Client: The target is a bacterial thioredoxin-like fold domain-containing protein: MEPHEKATQDCLAIEDDGAALACLKKVIEQYSDSDSCRPKLVLLVQEGCMPCKEEAALHKDDIARGIVQKISVNSSEGFAIAKKNDIFRIPSLLLLDCHDNLIMPV

The starting antibody Fv, with its heavy (HC) and light (LC) chains each numbered sequentially, is: VH: QVQLVESGGGLVQPGGSLRLSCAASGLTLSDYFMNWVRQAPGKGLEWVSVIGSRGNTAYADSVKGRFTISRHNSKNTLYLEMNSLRPEDTAVYYCARLHENSPFALDVWGQGTTVTVSS VL: DIQLTQSPSSLSASVGDRVTITCQASQDISRYLNWYQQKPGKAPKLLIYDASKLQTGVPSRFSASGSGTDFTFTISSLQPEDIATYYCQHLNLDGGLTATFGGGTKVEIK

Predicted structure:
């Protein structure tokens, strides 16, 4: 088991959703400089979506630091993520593996 | 070579039920978002429902709770189960594939099957 | 929900005429608008995707442009086989996945 996979699993065992998310953000920062396959947090949004602007504001600092990646479902990358994982509603905060497979919605 | 063929349309009384089928050839349905779109007589196109490659579904508000989209992978067939039918459900029903490489366009359509809901 | 308003609802033109159809979105949808042709008694056919990109096999007399809220579809020289209703379409995920179609524009030959 890769070190980031174990760290991710430990975070997901946390019962409190806020604490689990904080844990996941720390894992993402810890492995951000690694050349290895690492998890990512993606906020899927769409142009003109007011709830998306509200959700992005909640994650403003983490987006600025690159801990949360804001990606439009209208972009090639965002569309591929949405199609691969059957994401039908935005905004959606997603925990993905390095191959863009959904680990879980957050 | 890619083809979608709808069937199962017919005349049904209000409150009745009907199941539409969409048989695919030249593509594997489970690789795509598959959609139902309908067109009332003399009217425009109205999206009805979608099923994704992992089986997640979404519905137009006008049909939510009454219609169920599903897929049988080994038969390569998409279904629309319609219950509690109303006269306003009268339409030609098309199945359509979401474009594999361009976001949000419907690039392959069937020829449609007609549903008439009338007393 | 996003609304798409097409104009005109119908038009009549001569063979060889330039035909222009507009589609207006109720909010900014960037370039993510598609155009379909539906000939009488037939299923819709995708002509143009992402505002301006021609689908494979579509004649070059068809074109489109636009971004944001205002989109234009053009037939540079109308042919008899272009008798059809034309629809614009956008797919929205705000509040759940839905596809929205414009009301259509019926094109006839004088």
């Amino acid at each position: 088991m890769e070190p980031h996979e174990k760290a991710t699993q430990d975070c997901l065992a946390i019962e409190d959703d806020g604490a689990a998310l904080a844990c996941l953000k720390k894992v993402i920062e810890q492995y951000s400089d690694s050349d290895s396959c690492r998890p990512k947090l993606v906020l899927l949004v769409q142009e003109g979506c007011m709830p998306c602007k509200e959700e992005a504001a909640l994650h403003k600092d983490d987006i600025a630091r690159g801990i949360v990646q804001k990606i439009s479902v209208n972009s090639s990358e965002g569309f591929a993520i949405a199609k691969k994982n059957d994401i039908f509603r935005i905004p959606s905060l997603l925990l993905l593996d390095c191959h863009d497979n959904l680990i879980m919605p957050v | 070579q890619v083809q979608l063929v709808e069937s199962g349309g017919g005349l049904v009384q209000p409150g009745g039920s009907l199941r539409l089928s969409c048989a695919a050839s030249g593509l594997t349905l489970s690789d795509y978002f598959m959609n139902w779109v309908r067109q009332a007589p003399g009217k425009g196109l109205e999206w009805v429902s979608v099923i994704g490659s992992r089986g997640n579904t979404a519905y137009a508000d006008s049909v939510k709770g009454r219609f169920t989209i599903s897929r049988h992978n080994s038969k390569n067939t998409l279904y629309l189960e319609m219950n509690s039918l109303r006269p306003e459900d009268t339409a030609v029903y098309y199945c359509a594939r979401l474009h594999e490489n361009s976001p949000f366009a419907l690039d392959v359509w069937g020829q449609g099957t007609t549903v008439t809901v009338s007393s | 929900d996003i609304q798409l308003t097409q104009s005109p609802s119908s038009l009549s033109a001569s063979v060889g005429d330039r035909v222009t159809i507009t589609c207006q979105a109720s909010q900014d949808i960037s370039r993510y608008l598609n155009w379909y042709q539906q000939k009488p008694g037939k299923a819709p056919k995708l002509l143009i995707y992402d505002a301006s990109k021609l689908q494979t096999g579509v004649p070059s007399r068809f074109s489109a442009s636009g971004s944001g809220t205002d989109f234009t579809f053009t037939i540079s020289s109308l042919q008899p086989e272009d008798i059809a209703t034309y629809y614009c379409q956008h797919l929205n995920l705000d509040g759940g996945l839905t596809a929205t179609f414009g009301g259509g524009t019926k094109v006839e030959i004088k």

Consultant: All structures and binding effects here are computed estimates, untested by experiment.

Client: The first round is LC Asp28→Lys, in CDR-L1, where the aspartate only grazes target Glu47 and Gly48. Any predicted binding penalty?

Consultant: None, and no bonus either. The lysine finds no stable partner, so its charge probably matters little. The starting design remains the current lead.

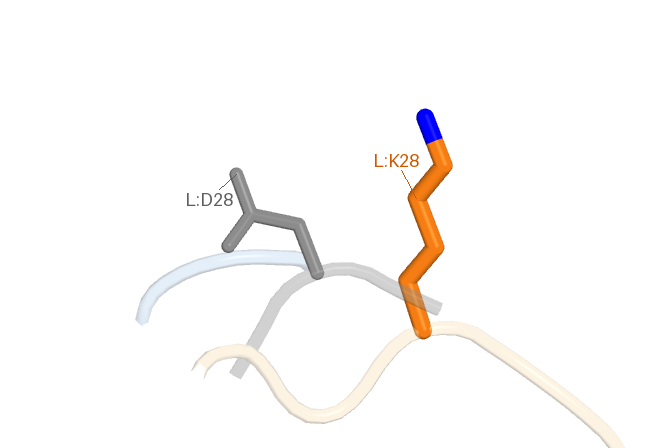
LC Asp28→Lys, with no target residue near enough to draw; close-ups show old side chains in gray, new ones in orange and target residues in blue. Here and below, any dashes link polar atoms that lie close in one sampled model; a bond that most other predictions lack is treated as absent in the text.

Client: LC Asn92, in CDR-L3, brushes target Gln46. Does modelled binding survive LC Asn92→Leu intact?

Consultant: Yes, intact, but no better. Leucine rests against Gln46, though a hydrocarbon presumably gains little from that polar neighbor. The edit is dropped.

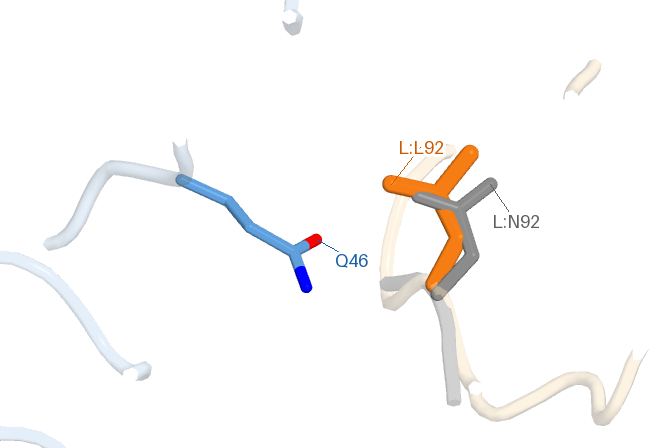
LC Asn92→Leu beside target Gln46.

Client: LC Asp94, in the same loop, lies against target Cys49. Is LC Asp94→Glu predicted to be deleterious?

Consultant: No, it is advantageous in the model and joins the current lead. Glutamate keeps Cys49 and also reaches target Pro51. The charge is unchanged, so the extra methylene probably allows a better fit.

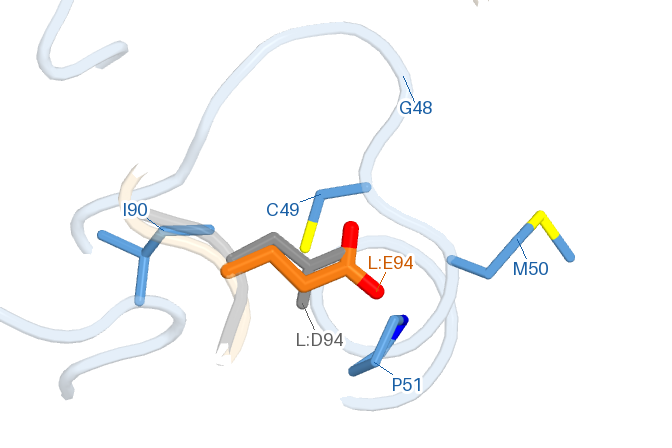
LC Asp94→Glu with target Cys49, Pro51 and Ile90.

Client: LC Ser30 sits against target Glu47, and LC Asn92 skims Gln46. Should I expect LC Ser30→Val + LC Asn92→Asp to boost binding?

Consultant: No, expect a decline, so neither is kept. Valine still meets Glu47, but the aspartate has no lasting contact. LC Leu93 gains target Val73 while losing its backbone hydrogen bond to Gln46, and HC Pro103 leaves target Phe79. Removing a hydroxyl and adding negative charge near an acidic loop could each hurt.

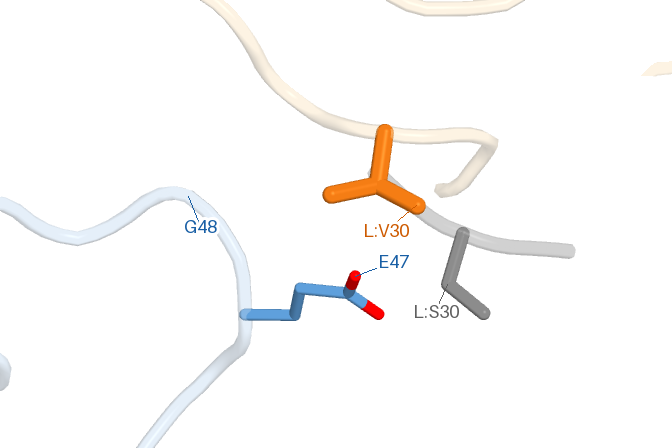
LC Ser30→Val near target Glu47 and Gly48.

Client: LC Gly96, in CDR-L3, has only glancing contact with target Phe88 and Arg89. How would LC Gly96→Leu change modelled engagement?

Consultant: It weakens predicted engagement and is discarded. Leucine leans on Arg89, but HC Glu100 loses its backbone hydrogen bond to target Lys83. The loop may need glycine's small size or backbone freedom.

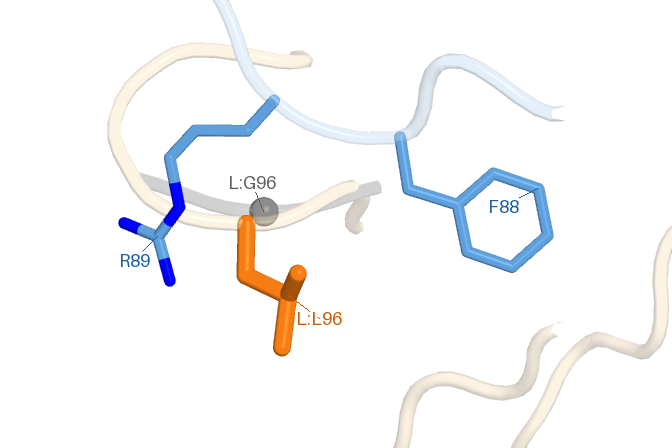
LC Gly96→Leu beside target Phe88 and Arg89.

Client: HC Phe104, in CDR-H3, contacts target Val73, Asn74 and Phe79. LC Leu97 lies against target Phe88, their backbones hydrogen-bonded. Classify HC Phe104→Pro + LC Leu97→Phe for predicted affinity: enhancing, neutral or detrimental?

Consultant: Enhancing, and both enter the current lead. Proline retains Phe79, and the new phenylalanine preserves both links to Phe88. HC Glu100 trades its backbone bond to target Lys83 for a salt bridge, HC Asp31 gains a backbone bond to Lys83, and HC Phe33 reaches Phe79 as HC Pro103 leaves it. A stiffer loop or aromatic pairing might explain the gain, but neither edit is isolated.

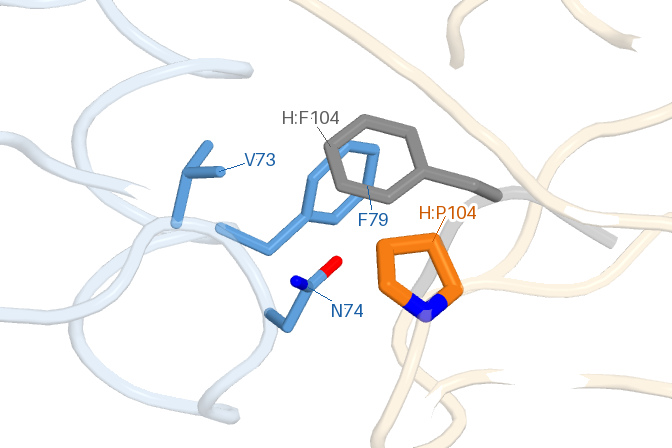
HC Phe104→Pro with target Val73, Asn74 and Phe79.

Client: HC Ser53, in CDR-H2, hydrogen-bonds to target Asp86 and the Lys83 backbone. LC Leu93 nestles among target Val73, Phe88 and Ile90, with backbone bonds to Gln46 and Ile90. Any predicted penalty from HC Ser53→Ile + LC Leu93→Phe?

Consultant: None; the model gives a bonus, and both are carried forward. Isoleucine gives up the hydroxyl's bonds but keeps the backbone bond to Asp86 and lies along target Lys83 and Lys84. Phenylalanine retains leucine's contacts and adds target Phe79. LC Asn92 now bonds to Gln46 in place of LC Leu91, while LC Glu94 loses target Pro51. Greater nonpolar burial at either site could be responsible.

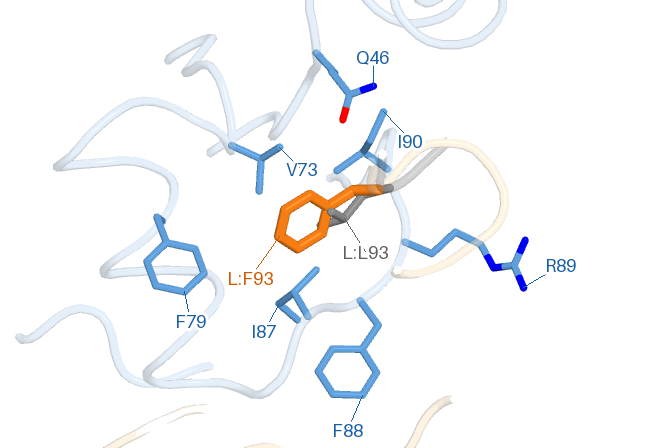
LC Leu93→Phe among target Val73, Phe79, Phe88 and Ile90.

Client: In CDR-H1, HC Tyr32 grazes target Lys83, while HC Phe33 contacts target Phe79, Lys83, Asp86 and Phe88. Does modelled binding survive HC Tyr32→Gly + HC Phe33→His intact?

Consultant: Yes, about intact, and the current lead stands. Glycine remains marginal, and histidine holds only Lys83 and Phe88. The lost contacts apparently contribute little.

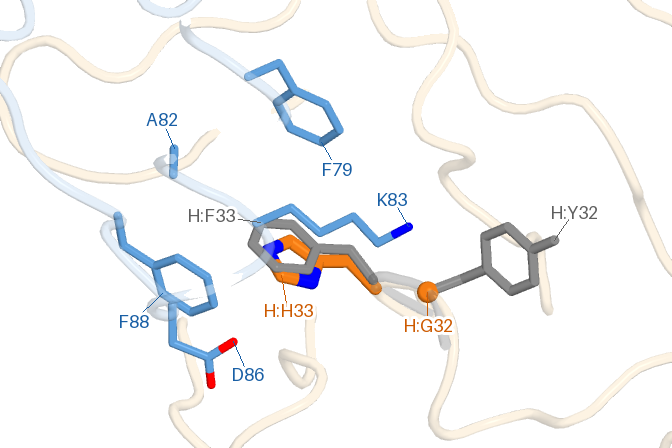
HC Tyr32→Gly + HC Phe33→His with target Phe79, Lys83, Asp86 and Phe88.

Client: LC Tyr32 rests on target Asn74, to which LC Leu91 makes a backbone hydrogen bond. Is LC Tyr32→Lys + LC Leu91→Lys predicted to be deleterious?

Consultant: Yes, severely, and both are rejected. LC Lys32 still meets Asn74, but LC Lys91 loses the bond and only skims target Gln46. CDR-H3 also loses contacts with Asn74 and target Phe79. Two flexible, charged side chains may disrupt the packing that supports these loops, though either could dominate.

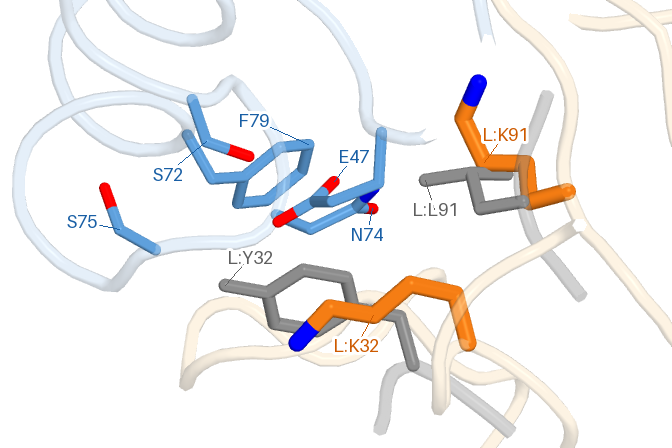
LC Tyr32→Lys + LC Leu91→Lys near target Glu47, Asn74 and Phe79.

Client: LC Asn92 hydrogen-bonds to target Gln46, and the LC Gly95 backbone to target Arg89. Should I expect LC Asn92→Gln + LC Gly95→Thr to boost binding?

Consultant: No, expect no change, so neither is adopted. Threonine preserves the backbone bond, which needs no particular side chain. Glutamine loses its hold on Gln46, but LC His90 and LC Leu91 bond there instead, perhaps compensating.

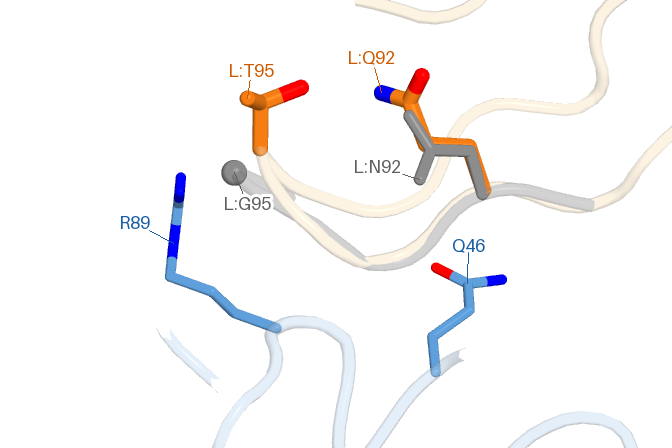
LC Asn92→Gln + LC Gly95→Thr with target Gln46 and Arg89.

Client: HC Ala58 touches target Phe88, and HC Leu98 touches target Phe79. How would HC Ala58→Trp + HC Leu98→Met change modelled engagement?

Consultant: It leaves predicted engagement unchanged, and the current lead stays. Both contacts persist, and tryptophan adds target Arg89. However, HC Asn56 loses Phe88 and a bond to the target Asp86 backbone, and LC Gly95 loses its Arg89 bond. Gains and losses may cancel.

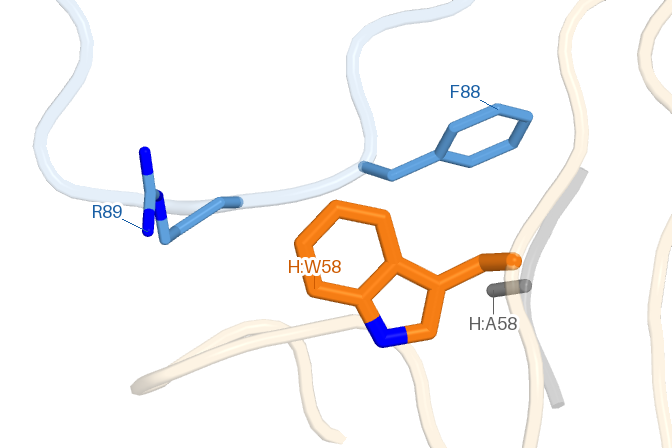
HC Ala58→Trp beside target Phe88 and Arg89.

Client: HC Arg54 lies against target Asn85 and Asp86, with a backbone bond to the latter, and HC Leu98 meets target Phe79. Is HC Arg54→Tyr + HC Leu98→Phe enhancing, neutral or detrimental for predicted affinity?

Consultant: Neutral, so neither is retained. Tyrosine loses Asn85 but keeps both links to Asp86, suggesting that the backbone matters more than the charge. Phenylalanine meets Phe79, as leucine and methionine do.

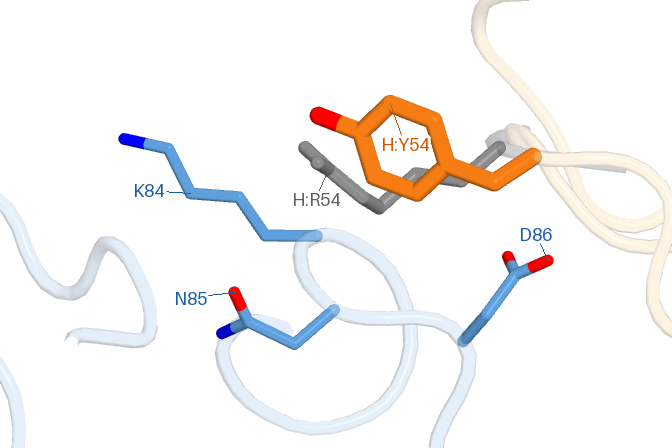
HC Arg54→Tyr with target Lys84, Asn85 and Asp86.

Client: HC Ser102 touches target Ser76. LC Phe93 sits among target Val73, Phe79, Phe88 and Ile90, with backbone bonds to Gln46 and Ile90. Any predicted penalty from HC Ser102→Asp + LC Phe93→Asp?

Consultant: Yes, a large one, and the pair is discarded. HC Asp102 gains a hydrogen bond to Ser76, but LC Asp93 loses the hydrophobic cluster and both backbone bonds, only brushing Gln46 and Ile90. A carboxylate is poorly suited to that greasy pocket, which is the likelier cause, though the edits are not separated.

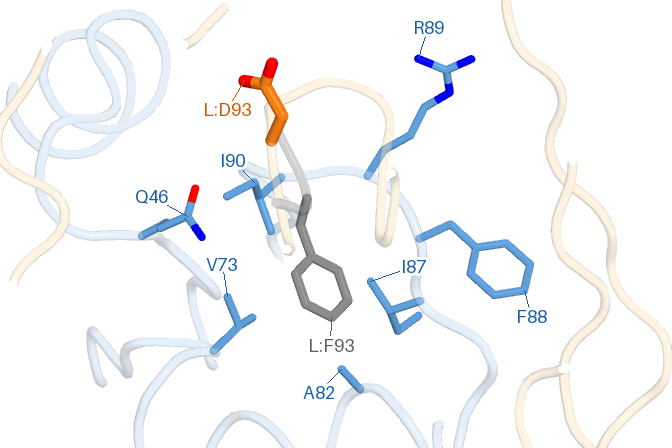
LC Phe93→Asp with target Gln46, Val73, Phe88 and Ile90.

Client: HC Phe33 contacts target Phe79, Lys83, Asp86 and Phe88. Does modelled binding survive HC Phe33→Trp intact?

Consultant: Yes, intact, without improving, so phenylalanine stays. Tryptophan adds target Ala82 and Ile87 and hydrogen-bonds to Asp86 and the Lys83 backbone, while HC Pro103 loses target Asn74. The richer contacts do not explain the flat result.

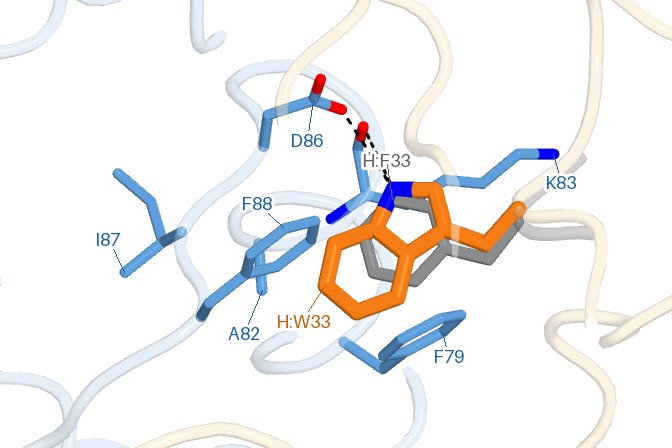
HC Phe33→Trp among target Phe79, Ala82, Lys83, Asp86, Ile87 and Phe88.

Client: HC Tyr32 skims target Lys83, and LC Asp28 now sits near the like-charged target Glu47. Is HC Tyr32→Pro + LC Asp28→Gly predicted to be deleterious?

Consultant: No, it is neutral in the model, and the current lead holds. Proline has no stable contact, and glycine grazes Glu47 and target Gly48. Any repulsion removed is probably weak, consistent with the earlier lysine at LC position 28.

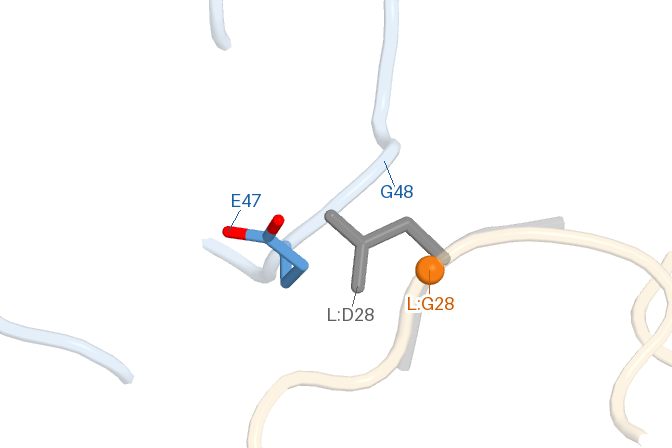
LC Asp28→Gly near target Glu47 and Gly48.

Client: HC Phe33 spans target Phe79, Lys83, Asp86 and Phe88, while HC Arg54 meets target Asn85 and Asp86. Should I expect HC Phe33→Glu + HC Arg54→Leu to boost binding?

Consultant: No, expect no change; neither is kept. Glutamate retains only Phe79 and Lys83, while leucine preserves arginine's contacts, including the backbone bond. Both positions seem tolerant of very different side chains.

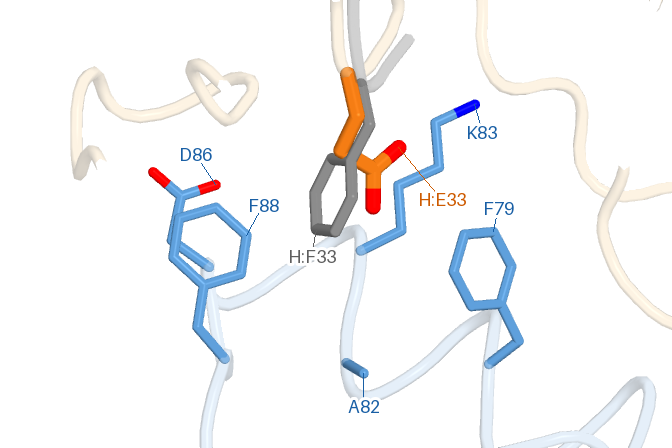
HC Phe33→Glu with target Phe79, Lys83, Asp86 and Phe88.

Client: HC Tyr32 brushes target Lys83, and HC Glu100 forms a salt bridge with it while touching target Phe79. How would HC Tyr32→Lys + HC Glu100→Asp change modelled engagement?

Consultant: It leaves predicted engagement unchanged, so the current lead remains. The lysine finds no steady partner. The shorter aspartate loses Phe79 but keeps the salt bridge, which may be the more useful interaction.

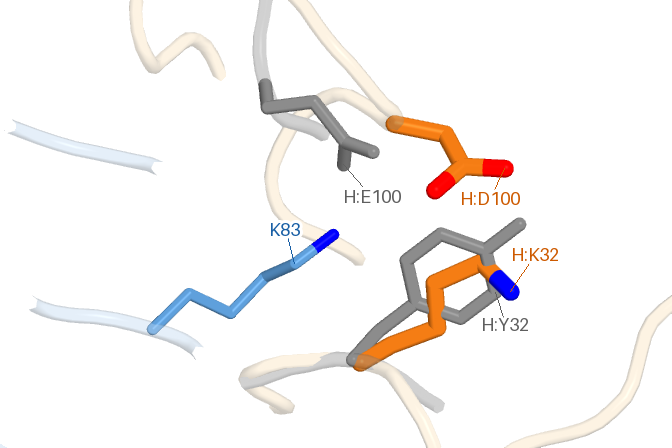
HC Tyr32→Lys + HC Glu100→Asp near target Lys83, with the old binder laid onto the new pose.

Client: Which design is best overall?

Consultant: The one combining HC Ser53→Ile + HC Phe104→Pro + LC Leu93→Phe + LC Asp94→Glu + LC Leu97→Phe. It is predicted to bind far better than the start, with a confidently modelled interface.

Its sequence is: VH: QVQLVESGGGLVQPGGSLRLSCAASGLTLSDYFMNWVRQAPGKGLEWVSVIGIRGNTAYADSVKGRFTISRHNSKNTLYLEMNSLRPEDTAVYYCARLHENSPPALDVWGQGTTVTVSS VL: DIQLTQSPSSLSASVGDRVTITCQASQDISRYLNWYQQKPGKAPKLLIYDASKLQTGVPSRFSASGSGTDFTFTISSLQPEDIATYYCQHLNFEGGFTATFGGGTKVEIK

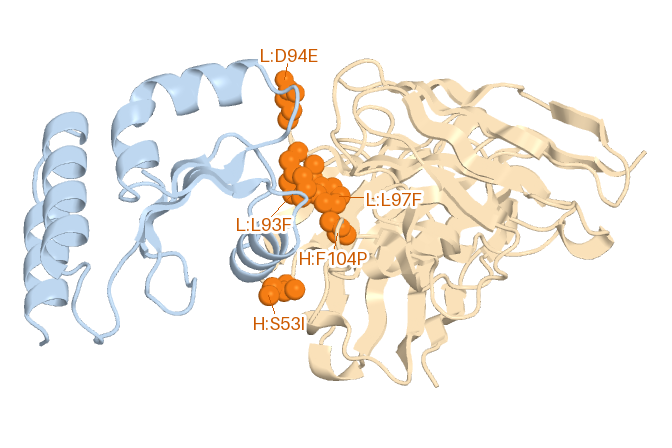
The whole final complex, with the target in pale blue, the binder in pale orange and side chains that differ from the start as orange spheres.

Client: What does this target want from a binder?

Consultant: The predictions favor hydrophobic coverage of target Val73, Phe79, Phe88 and Ile90, framed by backbone hydrogen bonds from CDR-L3 to target Gln46 and Phe88 through Ile90, and from CDR-H2 to target Asp86. They favor phenylalanine at LC 93 and 97, proline at HC 104 and isoleucine at HC 53, though these arrive in pairs and share the credit. Glutamate at LC 94 is the only gain isolated to one edit. Either acid at HC 100 can pair with target Lys83.

LC 28 and HC 32, 33 and 54 accept varied side chains, and HC 98 accepts several hydrophobic ones, without predicted gain. The models argue against leucine in place of LC Gly96 and, on evidence from paired edits, against an acid at LC 93, lysines at LC 32 and 91, and valine at LC 30 with aspartate at LC 92. Added contacts alone do not guarantee better predicted binding.